The target was the FAD assembly factor SdhE from Alphaproteobacteria.

Target sequence: MDQETRKKLHYRAWHRGTREADMMVGGFFDTYSSNWDADQITWFERLLMEQDVDIMGWAMGTINVPSSFEGDMMNLFKRLDFIKLVDELQNISKD

Starting binder: GLSQEQLAVAIAELEDFLKFLKKFNKRFLKGAEQAVKEEAEAGDNPEQLEIDKASLKNMKKEGKEVIERIKAKIAELKALQ

Folding the sequences together gives this model.
């Protein structure tokens, strides 16, 4: 992923309009995006176009995931292991 | 590591996030539970009712698992204090 695309997607991921959506969508991008291929980037760009209540419902399992989003990327998103505030805070605090 | 001040901030942010997820999950499951209740009272399709009860049970399980993962992360941070 080139630097301009990364900056654009990072901004969109962290500016959802609520802190909780930012943490989920932005946190996923920060944690997993470094080695994404074109299909994974496209999948994420489509996710960014969806409503936050739907995205969060998919992640929590309380809204059924549309077939167009099903797959390895959605399964990875649903793990919610990218809420890694310890690692992010360690990066902010000393380095 | 994180300083004690930075750990306190991280814990507070995760606790607020957890509070939000619990509220979001509870509200959504309440609606889903009511829908299944109304389906059962109608009595029109017992096979579909059984499918929908299983789906609701899975939604409750998945939501609980998410909440438990966030609780475990909070406990991990508190252990560093």
């Amino acid at each position: 992923m080139d630097q301009e695309t990364r900056k654009k997607l990072h901004y969109r991921a962290w500016h959802r309009g609520t802190r909780e959506a930012d943490m989920m969508v932005g946190g996923f991008f920060d944690t997993y995006s470094s080695n994404w291929d074109a299909d994974q980037i496209t999948w994420f760009e489509r996710l960014l176009m969806e409503q936050d209540v739907d995205i969060m419902g998919w992640a929590m399992g309380t809204i059924n995931v549309p077939s167009s989003f099903e797959g390895d990327m959605m399964n990875l998103f649903k793990r919610l292991d990218f809420i890694k505030l310890v690692d992010e805070l360690q990066n902010i605090s000393k380095d | 590591g994180l300083s004690q001040e930075q750990l306190a901030v991280a814990i507070a942010e995760l606790e607020d996030f957890l509070k939000f997820l619990k509220k979001f999950n509870k509200r959504f499951l309440k609606g889903a539970e009511q829908a299944v209740k109304e389906e059962a009272e109608a009595g029109d399709n017992p096979e579909q009712l059984e499918i929908d009860k299983a789906s609701l049970k899975n939604m409750k399980k998945e939501g609980k698992e998410v909440i438990e993962r966030i609780k475990a992360k909070i406990a991990e941070l508190k252990a560093l204090q």

All structures and binding outcomes here were computed, and none was checked by experiment.

The first design made the replacement L21→Y in the binder's first helix, where leucine had rested against target M60. This was predicted to weaken binding. The variant could not be placed reliably on the target, so its contacts were unknown, but the larger ring may have lacked room beside the methionine. The starting binder remained the running best.

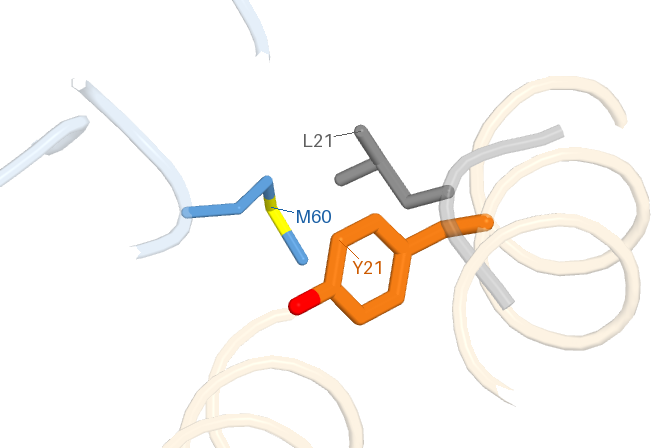
L21→Y is overlaid on the earlier pose near target M60, with the old side chain in gray, the new one in orange and the target in blue. In every panel, a dashed line is a polar contact in that particular model; the text counts only contacts that most of the models share.

V66→A + K73→M changed the second helix, where valine had touched target M60 and L80 and lysine had no steady partner. The pair was predicted to strengthen binding and became the running best. Binder A66 kept the contact with target M60, while binder M73 reached target I83. Less bulk at 66 and a new nonpolar contact at 73 could both have helped, and this design did not separate them.

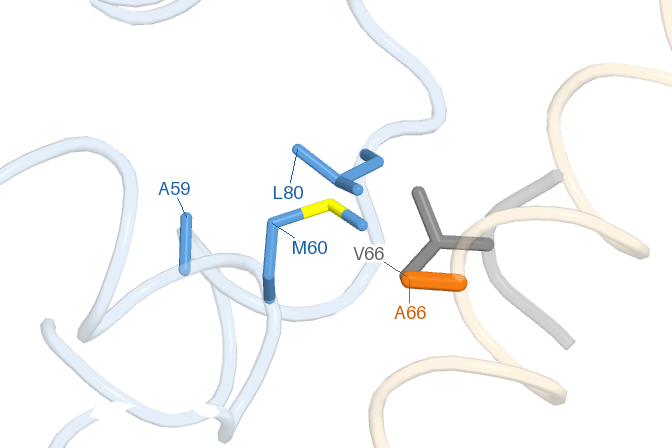
V66→A is shown with target A59, M60 and L80.

E62→L + A66→M replaced a glutamate that lay against target G61 and formed a salt bridge with target K78, along with the new alanine beside target M60. Predicted binding weakened greatly, and no dependable pose emerged. Loss of the charge pair, crowding at 66, or both could have been responsible. Neither replacement was kept.

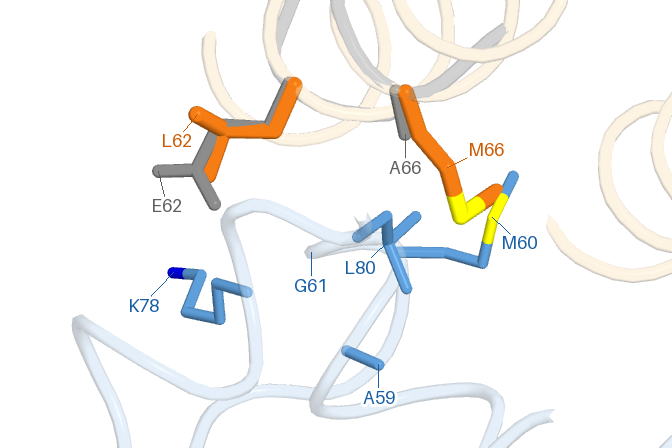
E62→L + A66→M is overlaid on the earlier pose with target A59, M60, G61, K78 and L80.

In F24→D + E62→R, the phenylalanine had covered target V53, M56 and G57, and the glutamate had paired with target K78. The design was predicted to weaken binding severely and was set aside. Its placement was uncertain, but either change was a plausible cause: aspartate would put a charge against a nonpolar patch, and arginine would face a lysine of like charge.

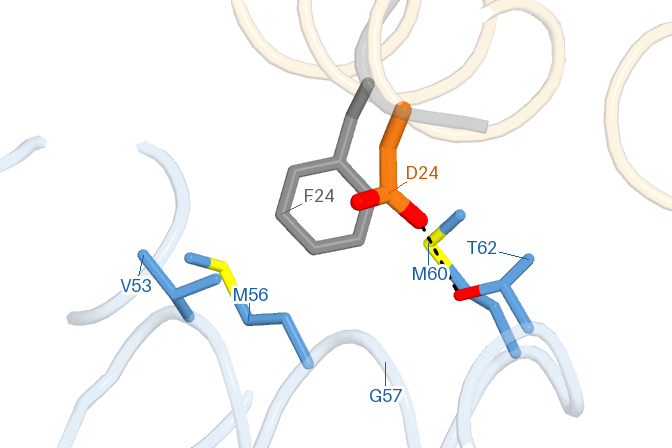
F24→D appears with target V53, M56, G57, M60 and T62.

I70→N altered a second-helix residue that only grazed target L80 and I83. The prediction was for much weaker binding than the running best, with no reliable bound arrangement. Such slight contacts did not explain the size of the loss. Isoleucine may have supported the binder's own fold, which the polar asparagine, a poor helix former, would do less well.

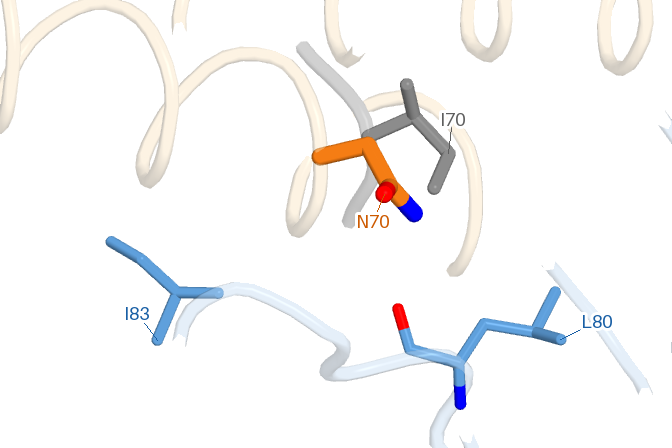
I70→N is shown beside target L80 and I83.

F20→Y + M73→I changed one residue on each helix. The phenylalanine had leaned on target E20 and M56, and the methionine on target I83. Together the replacements were predicted to weaken binding sharply, and both were dropped. Without a trustworthy pose, the cost of an added hydroxyl at 20 could not be told from that of a shorter, branched side chain at 73.

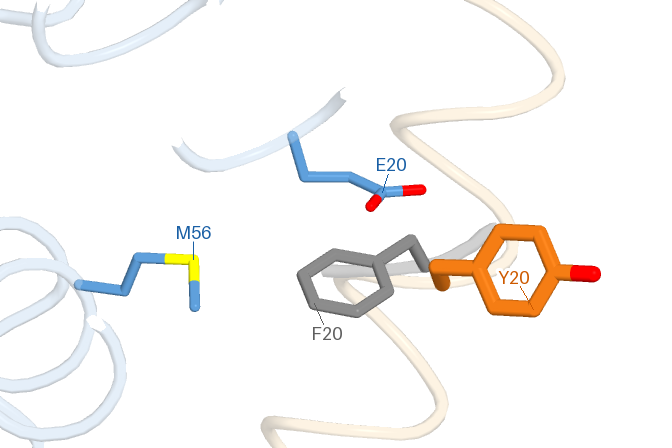
F20→Y is laid onto the earlier pose beside target E20 and M56.

F17→N exchanged a first-helix ring that lay across target E20, M23, M24 and I83. Binding was predicted to weaken by a wide margin, so the running best stood. The variant found no convincing position on the target. A small polar amide probably could not cover the two methionines and the isoleucine as the ring had.

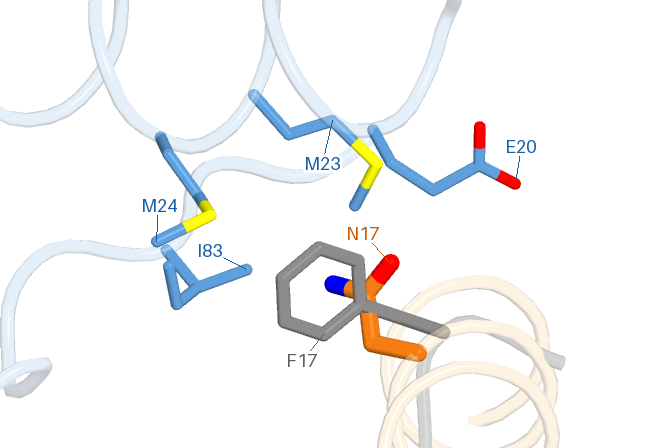
F17→N is overlaid on the earlier pose with target E20, M23, M24 and I83.

M59→Q replaced a second-helix methionine that touched T62 in a target loop. It was predicted to strengthen binding greatly and joined V66→A + K73→M in the running best. The glutamine hydrogen-bonded to the backbone of target T62 and lay against T62 and N64. Binder N25 also gained contact with target T62, and binder S55 a hydrogen bond to target N64, although binder R69 no longer rested on target R79. An amide with roughly methionine's reach seemed to suit this polar loop, where backbone groups were available for bonding.

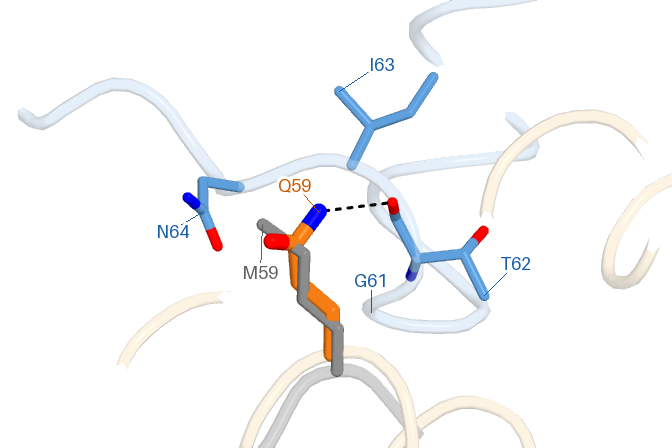
M59→Q is shown with target G61, T62, I63 and N64.

Q59→N + A66→K shortened that loop-binding amide and lengthened the residue beside target M60. A large weakening of binding was predicted, and the pair was not carried forward. Binder N59 still touched target T62 but lost the backbone hydrogen bond and the contact with target N64. Binder K66 bonded to the backbone of target A59 and K78 and touched M60 and L80. Meanwhile, binder N25 left target M60, and binder G63 and R69 lost hydrogen bonds to the backbone of target M60 and K78, respectively. The lysine's new bonds apparently did not offset the shorter reach at 59, the disturbance around 66, or both.

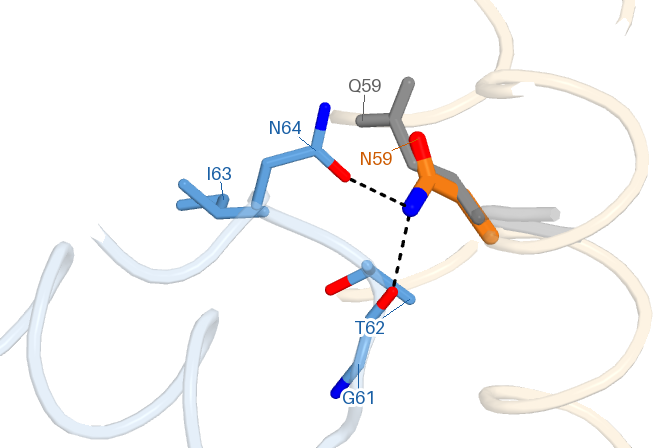
Q59→N appears with target G61, T62, I63 and N64.

L21→W + Q59→H put rings in place of the leucine on target M60 and the glutamine on target T62 and N64. This design was predicted to weaken binding heavily and was discarded. No pose was firm enough to interpret. Tryptophan may have crowded the methionine, and the more rigid histidine may have missed glutamine's hydrogen bond.

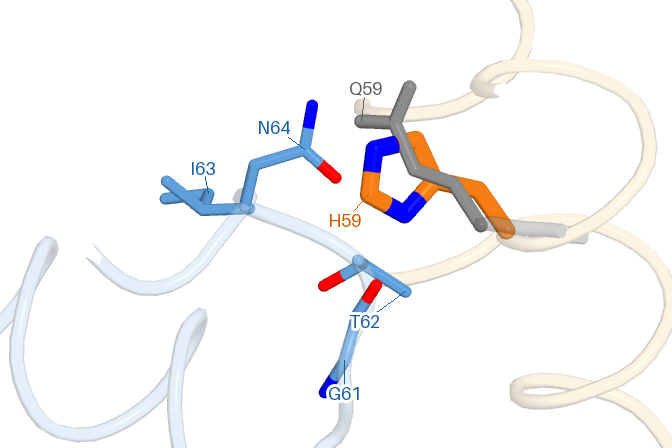
Q59→H is laid onto the earlier pose with target G61, T62, I63 and N64.

A66→V restored the starting residue where alanine touched target M60. On its own, this was predicted to weaken binding greatly, so alanine stayed. Valine still met target M60, but binder Q59 traded its bond to the target T62 backbone for one to target N64 and no longer packed against N64. Binder N25 also lost target T62. Extra bulk at 66 probably disturbed the fit along the neighboring loop. The result isolated a benefit of alanine, at least with glutamine at 59.

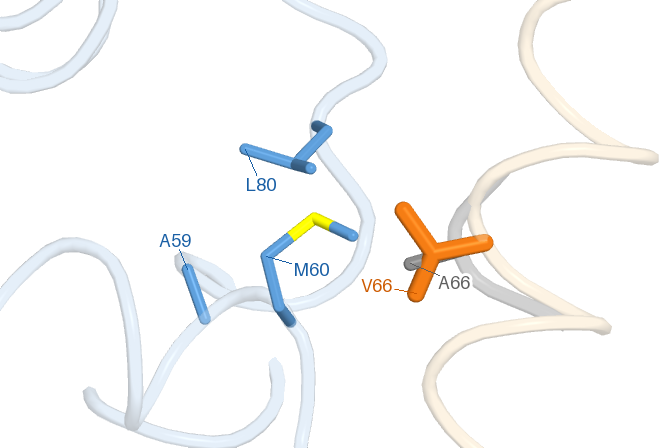
A66→V is shown with target A59, M60 and L80.

L21→A trimmed the first-helix leucine that rested on target M60. Predicted binding strengthened greatly, making this the running best. The alanine only brushed the methionine, while binder L14 gained target K84 and binder M73 gained target L80 and D81. Binder N25 and G63 lost their links to target M60, and binder R69 lost a bond to the target R79 backbone. The smaller residue may have let the helices settle more closely against target residues 80 to 84, a reading consistent with the losses in designs carrying tyrosine or tryptophan at 21.

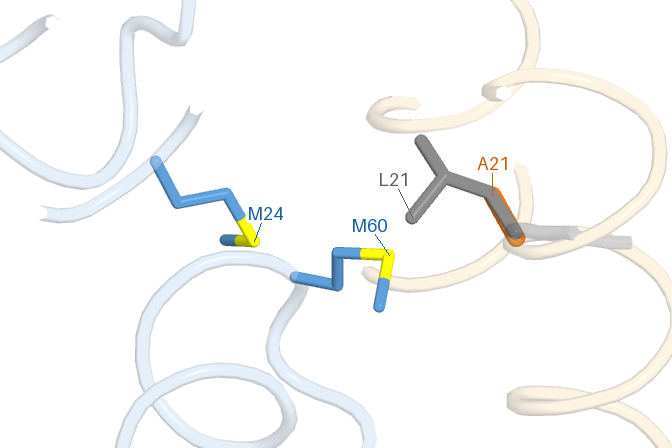
L21→A is shown beside target M24 and M60.

F20→Y, this time alone, added a hydroxyl to the ring lying on target E20 and M56. The replacement was predicted to weaken binding and was not kept. Tyrosine touched the same two residues, but the binder shifted on the target. The contacts alone did not explain the loss, though making room for the hydroxyl may have forced a poorer fit.

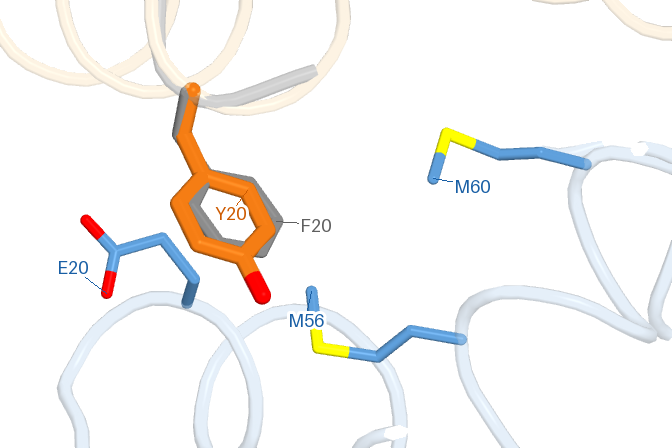
F20→Y appears with target E20, M56 and M60.

F20→R placed a positive charge at the same site, where phenylalanine met target E20 and M56. The modelled binding was far weaker, and the running best was unchanged. Although arginine could in principle pair with the glutamate, no reliable pose supported that. With the tyrosine result, this suggested that the site valued a nonpolar ring over a polar partner for target E20.

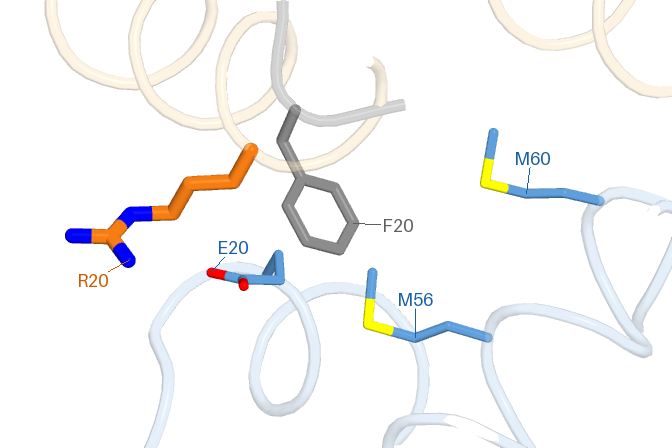
F20→R is shown with target E20, M56 and M60.

F24→L + I70→N replaced the ring spanning target V53, M56, G57 and M60 and the isoleucine that lightly touched target I83. The combination was predicted to weaken binding substantially and was dropped, with its placement unresolved. Since I70→N had already caused a large loss alone, this design could not show whether leucine was tolerable at 24.

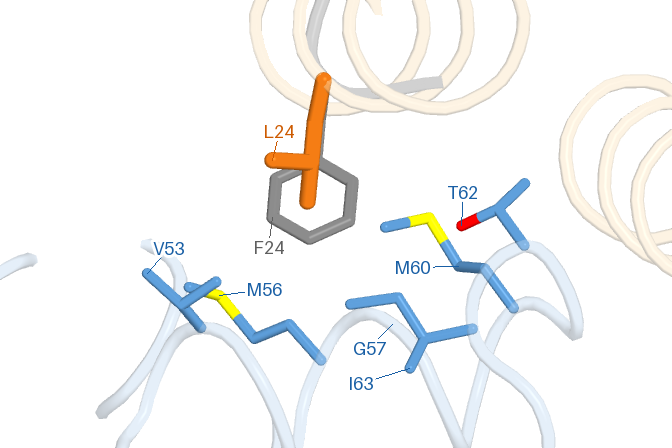
F24→L is overlaid on the earlier pose with target V53, M56, G57, M60, T62 and I63.

F17→Y kept an aromatic ring where phenylalanine contacted target E20, M23, M24 and I83. It was predicted to weaken binding drastically, and phenylalanine was retained. No credible complex was obtained. The hydroxyl may have lacked space or a bonding partner in this largely nonpolar site, which had also disfavored asparagine.

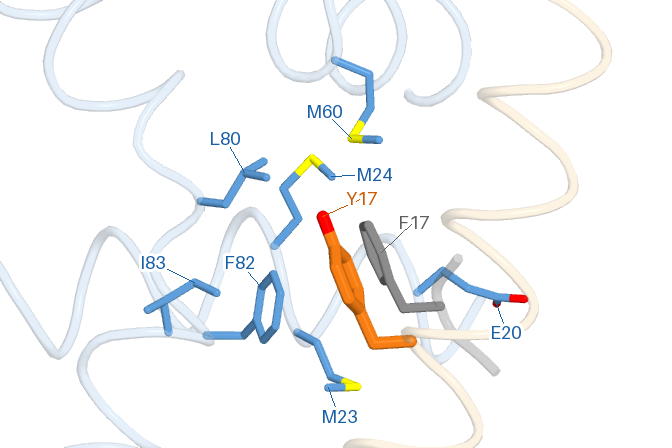
F17→Y is shown among target E20, M23, M24, M60, L80, F82 and I83.

Q6→F + E76→Y changed a first-helix glutamine that skimmed target L89 and a second-helix glutamate that formed a salt bridge with target K84. Relative to the running best, the pair was predicted to weaken binding. Binder F6 settled against target L89, but binder Y76 had no steady partner. Binder A21, N25 and G63 regained contacts with target M60, while binder L14 and M73 lost target K84. Losing the hold on that lysine may have outweighed the gains, although neither replacement was tested alone.

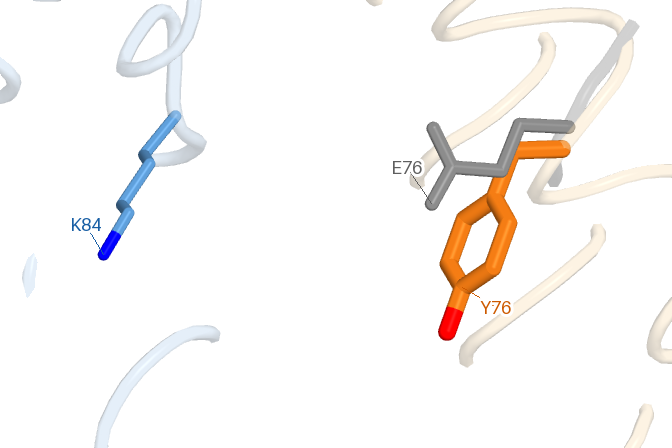
E76→Y is shown beside target K84.

The best design overall carried L21→A + M59→Q + V66→A + K73→M, which together were predicted to strengthen binding greatly over the start and gave a confidently modelled interface.

Final binder: GLSQEQLAVAIAELEDFLKFAKKFNKRFLKGAEQAVKEEAEAGDNPEQLEIDKASLKNQKKEGKEAIERIKAMIAELKALQ

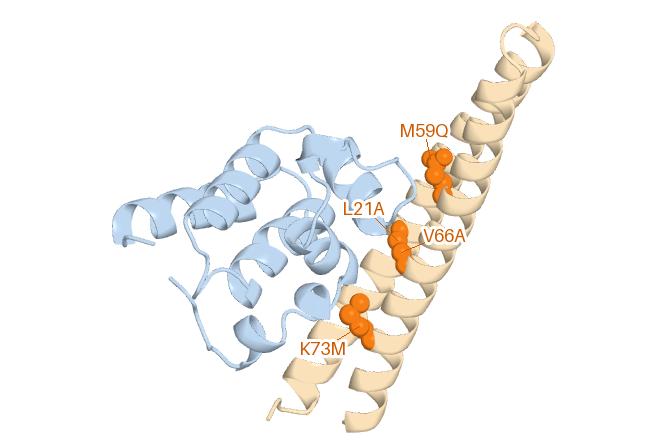
The whole final complex is shown with the target in pale blue, the binder in pale orange and the side chains that differ from the start as orange spheres.

The predictions favored a nonpolar center built on binder F17, F20 and F24, covering target M23, M24, V53, M56 and their neighbors. Phenylalanine was preferred at 17 and 20, where even tyrosine cost predicted binding. The case for it at 24 was less certain, resting on its contacts and on paired replacements. Beside target M60, the preference was for small residues: alanine at binder 21 and 66 outperformed leucine and valine, respectively, and every design with something still larger there fared poorly.

Around that center, the predictions favored glutamine at binder 59, long enough to reach the target T62 backbone, with binder N25 and S55 bonding to the same loop. Binder M73 lay along target L80, D81, I83 and K84, and binder E62 and E76 paired with target K78 and K84, respectively. These three looked worth keeping, though none was changed in isolation. The changes to avoid on this predicted evidence were polar groups in the phenylalanine sites, bulk beside target M60, probably the loss of either lysine salt bridge, and asparagine in place of binder I70, which mattered despite hardly touching the target.